Mutational analysis of a minibinder against peptidyl-prolyl cis-trans isomerase C

The target is bacterial peptidyl-prolyl cis-trans isomerase C, with the sequence: MATATARHILVETEKECNNLKKEITSKEITFEEAAAKFSNCPSGSKGGDLGRFSKGMMVPEFDKVIFSDELNVVHGPVKTDFGFHLIEITSRDK

The starting design, a 65-residue minibinder, has the sequence: EEELRRYREALKEFKEVLKRRGDKRTIRRLIRKFEALYEEAARNGNGALEDIYFMFLRPLRKLLQ

Predicted complex (target, then binder):
């Protein structure tokens, strides 16, 4: 069973998400600081950390990124029914 | 796996309520259900499920405004 670890930030708008991505990649703020300050999810207080989870456990749009895209790169904006996500995959097992 | 099945059922119920917009009794029932699932995930230290069920709650609560 495939598993991964990742962290994410959820915000309401694509503009907000793009601004945060730009700030993170320019190193004006860390991913952890951005998650703690701006994320709408409980994981924000833990730097956005989701821990380890199995393929298929996240919403489809998120799951696709987690199990197909490059590790240790900030991906997004990823739109879901809940808003817009920034996602960083920290490990992936098979 | 049982967790994947429970998640898929919850997502289906969530989408149906958003589409239909607003039998308030049904919305409140789902909120109570998802609050319980959220609390269970938090107790178990499951960050992914904790966020998932929390994410379900926010739009549902907005529908009661």
């Amino acid at each position: 069973m495939a598993t991964a670890t990742a962290r994410h930030i959820l915000v309401e708008t694509e503009k907000e998400c793009n601004n945060l991505k730009k700030e993170i990649t320019s190193k004006e703020i860390t991913f952890e600081e951005a998650a703690a300050k701006f994320s709408n999810c409980p994981s924000g207080s833990k730097g956005g950390d989701l821990g380890r989870f199995s393929k298929g456990m996240m919403v489809p749009e998120f799951d696709k990124v987690i199990f197909s895209d490059e590790l240790n790169v900030v991906h997004g904006p990823v739109k879901t029914d809940f808003g817009f996500h920034l996602i960083e995959i920290t490990s992936r097992d098979k | 796996e049982e967790e994947l099945r429970r998640y898929r059922e919850a997502l289906k119920e969530f989408k149906e309520v958003l589409k239909r917009r607003g039998d308030k009794r049904t919305i409140r029932r789902l909120i109570r259900k998802f609050e319980a699932l959220y609390e269970e995930a938090a107790r178990n230290g499951n960050g992914a499920l904790e966020d998932i069920y929390f994410m379900f709650l926010r739009p549902l609560r907005k529908l009661l405004q």

All structures here are predictions, and each effect on binding is computed from the modelled interface rather than measured.

The first mutant, Tyr7Met, has a neutral predicted effect relative to the starting design, which remains the reference, meaning the best design so far. In the binder's first helix, methionine rests against target Met57 as tyrosine does, so one hydrophobic contact appears to substitute for another.

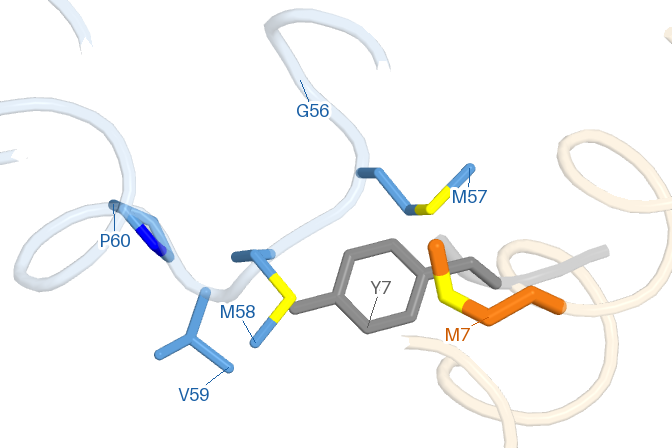
Tyr7Met near target Gly56 to Pro60, with the old side chain in gray, the new one in orange and target residues in blue. Dashes in these pictures mark polar contacts in a single prediction; the text follows the consensus of the predictions, so the two can differ.

Phe54His, in the third helix, also leaves the modelled interface about as good as before. Histidine keeps the contacts with target Cys41 and Pro42 and adds a hydrogen bond to the backbone of target Asn40, a gain perhaps offset by burying a more polar ring.

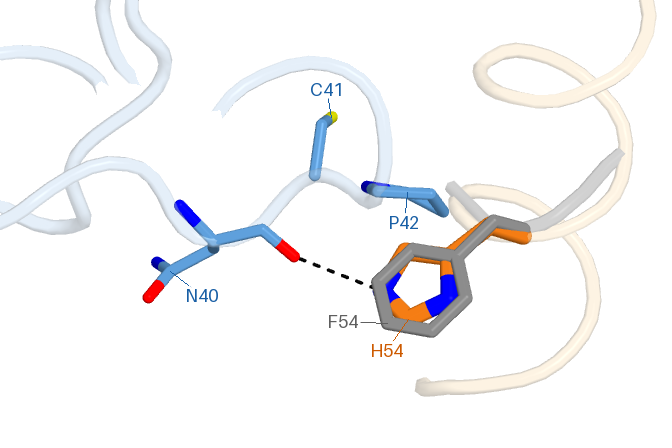
Phe54His beside target Asn40, Cys41 and Pro42.

With Glu50Phe, the predicted effect is negative. The third-helix glutamate lies against target Pro42, whereas the mutant cannot be placed reliably on the target, so the cause is uncertain.

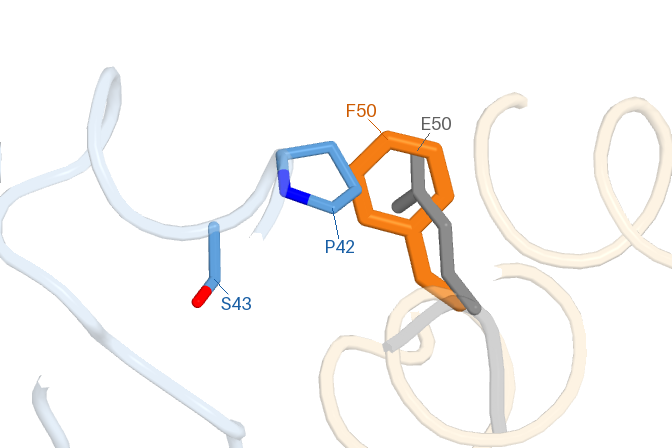
Glu50Phe with target Pro42 and Ser43.

Tyr7Phe improves the modelled interface and becomes the reference. Where tyrosine meets only target Met57, phenylalanine also reaches Gly56 and Met58. Since methionine gains neither contact, this target loop seems to suit a flat, nonpolar ring without the hydroxyl.

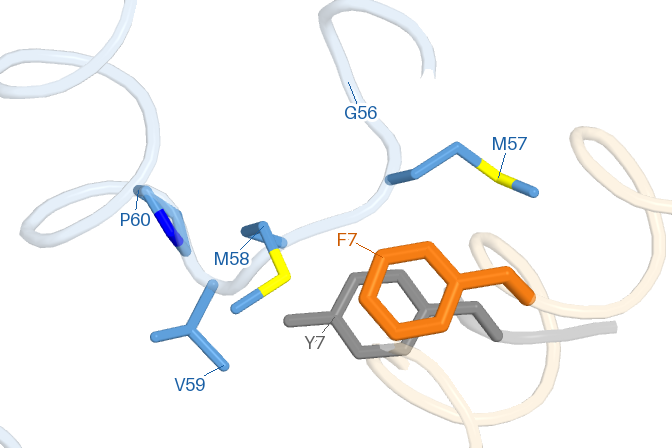
Tyr7Phe alongside target Gly56 to Pro60.

The modelled interface deteriorates with Leu11Val. The first-helix leucine only grazes target Val59 and Pro60, but the shorter valine makes no consistent contact, and binder Phe14 loses its packing against target Phe82.

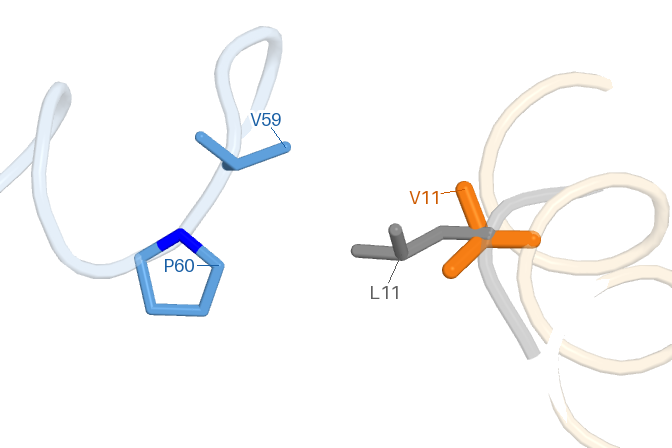
Leu11Val with target Val59 and Pro60.

Leu11Lys likewise has a negative predicted effect. Lysine also fails to engage the target, although binder Ile52 gains a contact with target Met57. Together, the two mutants suggest that position 11 needs both reach and a nonpolar tip.

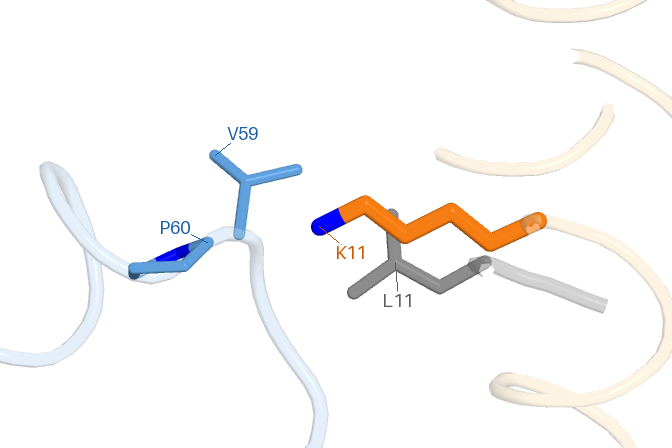
Leu11Lys with target Val59 and Pro60.

For Met55Lys, the predicted effect is strongly negative. Methionine extends from the third helix into a pocket formed by target Leu10, Cys41, Phe82 and His85. The mutant has no dependable binding geometry, plausibly because this largely nonpolar site cannot accommodate a charge.

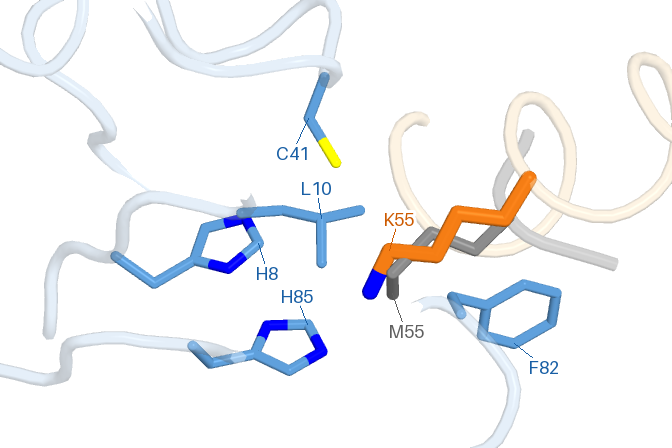
Met55Lys among target His8, Leu10, Cys41, Phe82 and His85.

Glu3His causes a large deterioration of the modelled interface. The first-helix glutamate merely brushes target Met57, yet the mutant's placement becomes uncertain. The contacts do not explain so large an effect.

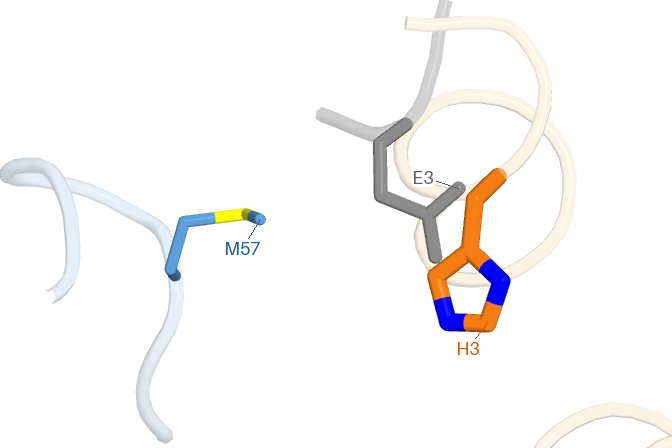
Glu3His near target Met57, with the mutant superimposed on the reference pose.

Arg8Gln has a positive predicted effect and is carried forward. Arginine has no stable partner on the target, whereas glutamine forms a hydrogen bond with the backbone of target Gly56. The shorter, neutral amide may help fasten the first helix to the loop already contacted by binder Phe7.

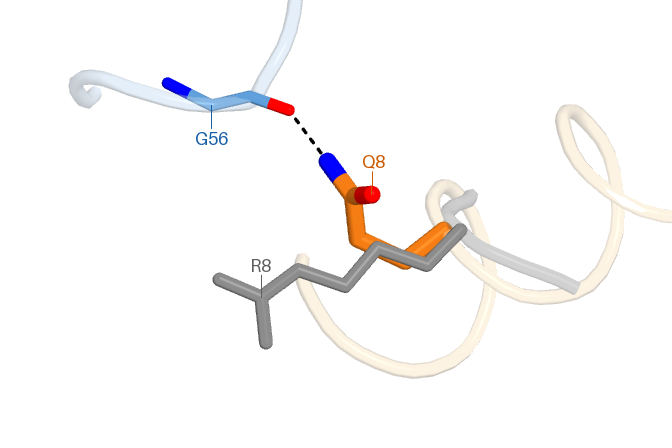
Arg8Gln beside target Gly56.

With Ile52Ser, the modelled interface improves, giving a new reference. The third-helix isoleucine packs against target Met58, while serine only skims Met57 and Met58. Binder Leu11 gains packing with target Pro60, and binder Leu49 loses it with target Met57. A smaller residue may let the helices settle differently against this loop.

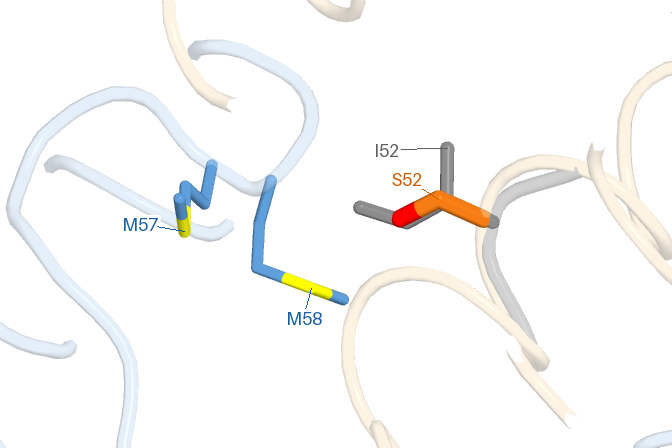
Ile52Ser next to target Met57 and Met58.

Gly47Ala makes no appreciable predicted difference and is not retained. The added methyl group in the third helix turns a marginal contact with target Leu50 into firmer packing, apparently too little to matter alone.

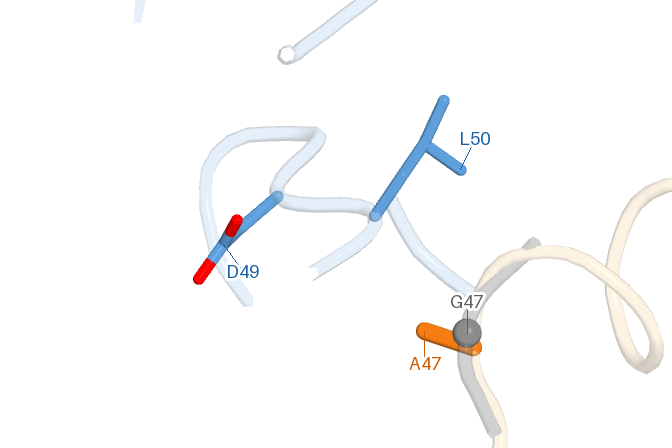
Gly47Ala with target Asp49 and Leu50.

The predicted effect of Asn46Met is also neutral. Neither residue at this binder loop position engages the target consistently, although binder Leu49 regains its contact with target Met57.

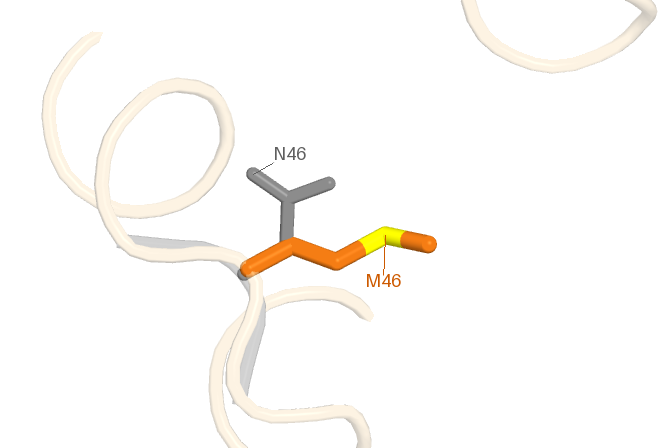
Asn46Met, with no target residue near enough to be drawn.

Leu4Gly leaves the quality of the modelled interface essentially unchanged, and the reference stands. The first helix loses most of leucine's contact with target Gly56 and Met57, and binder Phe7 parts from Gly56. New packing of binder Ala48 against target Met58, and of binder Leu49 against target Met57, may compensate.

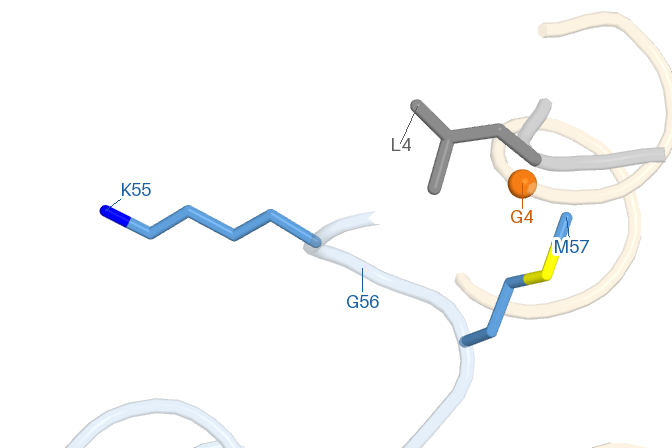
Leu4Gly near target Lys55, Gly56 and Met57.

With Ala48Leu, the modelled interface deteriorates sharply. Leucine preserves alanine's backbone hydrogen bond with target Leu50 and its contact with target Phe53, and adds packing against target Leu50, Met57 and Met58. Binder Leu49 also meets Met57, but binder Phe7 and Leu11 lose target Gly56 and Pro60, respectively. Extra bulk on the third helix may therefore gain local contacts at the cost of displacing the first.

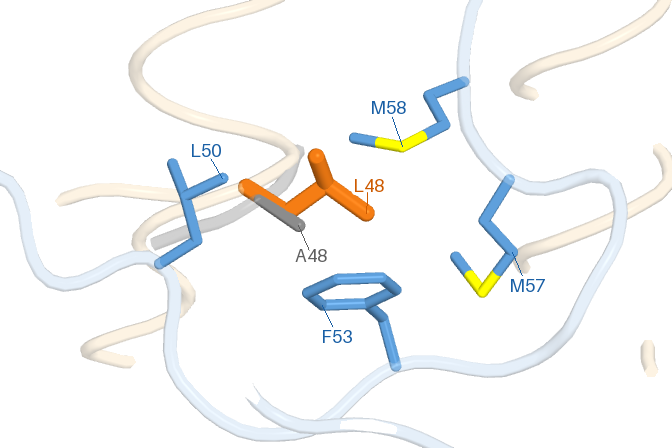
Ala48Leu among target Leu50, Phe53, Met57 and Met58.

The triple mutant Gly47Ala/Phe56Leu/Pro59Gly has a positive predicted effect and becomes the reference. Along the third helix, Ala47 packs against target Leu50, Leu56 keeps phenylalanine's contact with target Phe82, and Gly59 gives up proline's contact with that ring. Binder Phe54 and Arg58 now reach target Asn40, and binder Leu49 meets target Met57, while binder Ala48 loses its backbone hydrogen bond. Removing a proline could relax the helix, but no single mutation can be credited, and Gly47Ala alone is neutral.

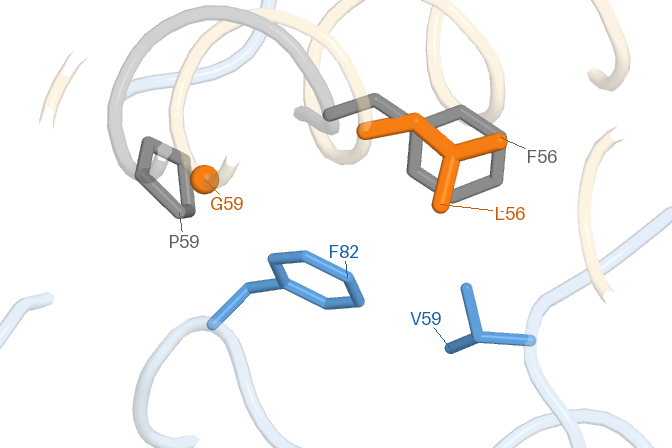
Phe56Leu/Pro59Gly with target Val59 and Phe82.

Glu1Ser improves the modelled interface and is retained. At the binder's amino terminus, glutamate lightly touches target Ser54 and Met57, and serine only Met57. Binder Leu4 also loses a contact with target Met1. These small losses offer no clear reason for the improvement.

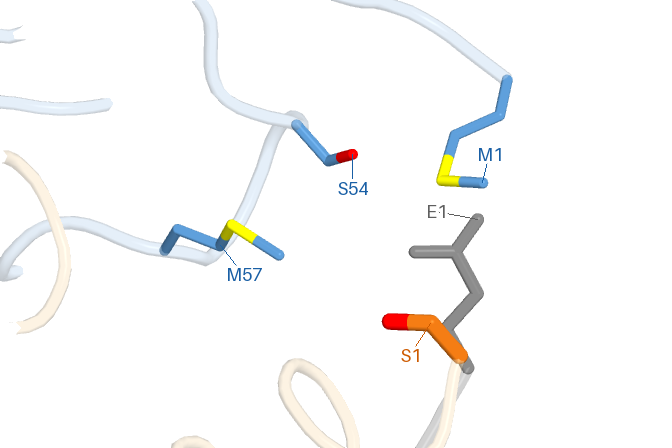
Glu1Ser near target Met1, Ser54 and Met57.

For Tyr38Arg/Asp51Met/Met55Leu, the predicted effect is strongly negative. In the second helix, Arg38 loses tyrosine's contact with target Pro42. Binder Met51 packs against target His8, Cys41, Leu50, Met58 and Phe62, but lacks aspartate's hydrogen bonds to His8 and Ser43. Binder Leu55 keeps target Phe82 and His85 and gains Phe62, while losing Leu10, Cys41 and Val59. Elsewhere in the binder, Ala48 recovers its backbone hydrogen bond, but Phe7, Leu49 and Glu50 each lose a contact. Loss of the polar anchor is a plausible cause, although the three mutations cannot be separated.

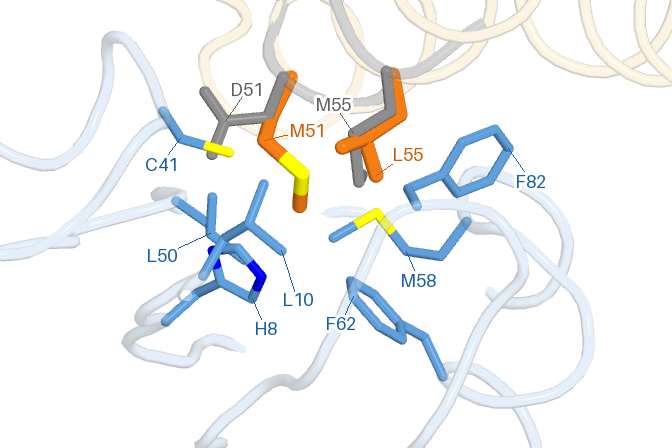
Asp51Met/Met55Leu among target His8, Leu10, Cys41, Leu50, Met58, Phe62 and Phe82.

Phe54His, repeated on the current reference, again has a neutral predicted effect. Histidine exchanges packing against target Asn40 for a hydrogen bond to its backbone and stays against Cys41 and Pro42, so either ring appears to serve.

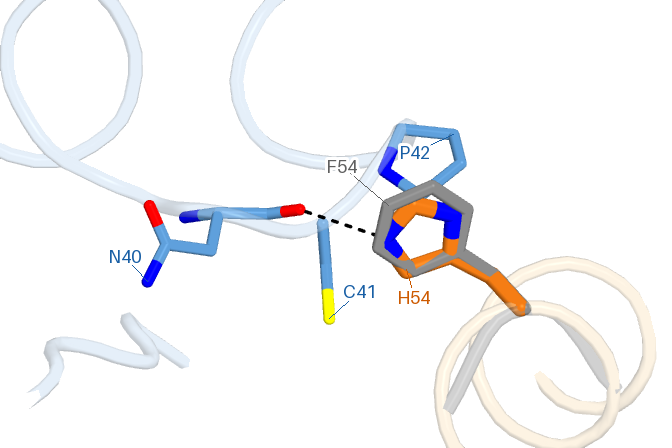
Phe54His with target Asn40, Cys41 and Pro42.

The best design overall carries Glu1Ser/Tyr7Phe/Arg8Gln/Gly47Ala/Ile52Ser/Phe56Leu/Pro59Gly. Its modelled interface is much improved over the start and is predicted with confidence. Its sequence is: SEELRRFQEALKEFKEVLKRRGDKRTIRRLIRKFEALYEEAARNGNAALEDSYFMLLRGLRKLLQ

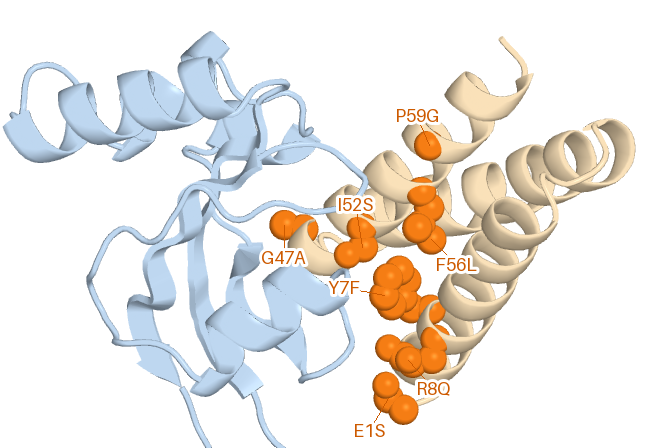
The final complex, with the target in pale blue, the binder in pale orange and side chains that differ from the start as orange spheres.

Taken together, the predictions favor a third helix that combines polar and hydrophobic anchors. Binder Asp51 forms hydrogen bonds with target His8 and Ser43, while the flexible, nonpolar Met55 sits among target Leu10, Cys41, Val59, Phe82 and His85. Around them, binder Tyr38, Glu50 and a ring at position 54 cover target Pro42, and binder Phe14 and Leu56 meet target Phe82. Binder Arg58 and Lys62 form salt bridges with target Glu12, though neither is tested by mutation. Small residues are favored at binder positions 48 and 52, and in the final model Ser52 forms a hydrogen bond with the backbone of target Met57.

On the first helix, the predictions favor phenylalanine at position 7, glutamine at 8 and leucine at 11, facing target Gly56 to Pro60. They disfavor lysine at binder position 55, leucine at 48, valine or lysine at 11, phenylalanine at 50 and histidine at 3, as well as the combination Tyr38Arg/Asp51Met/Met55Leu. Additional contacts do not by themselves improve predicted binding, which seems to depend on the first and third helices fitting the target together.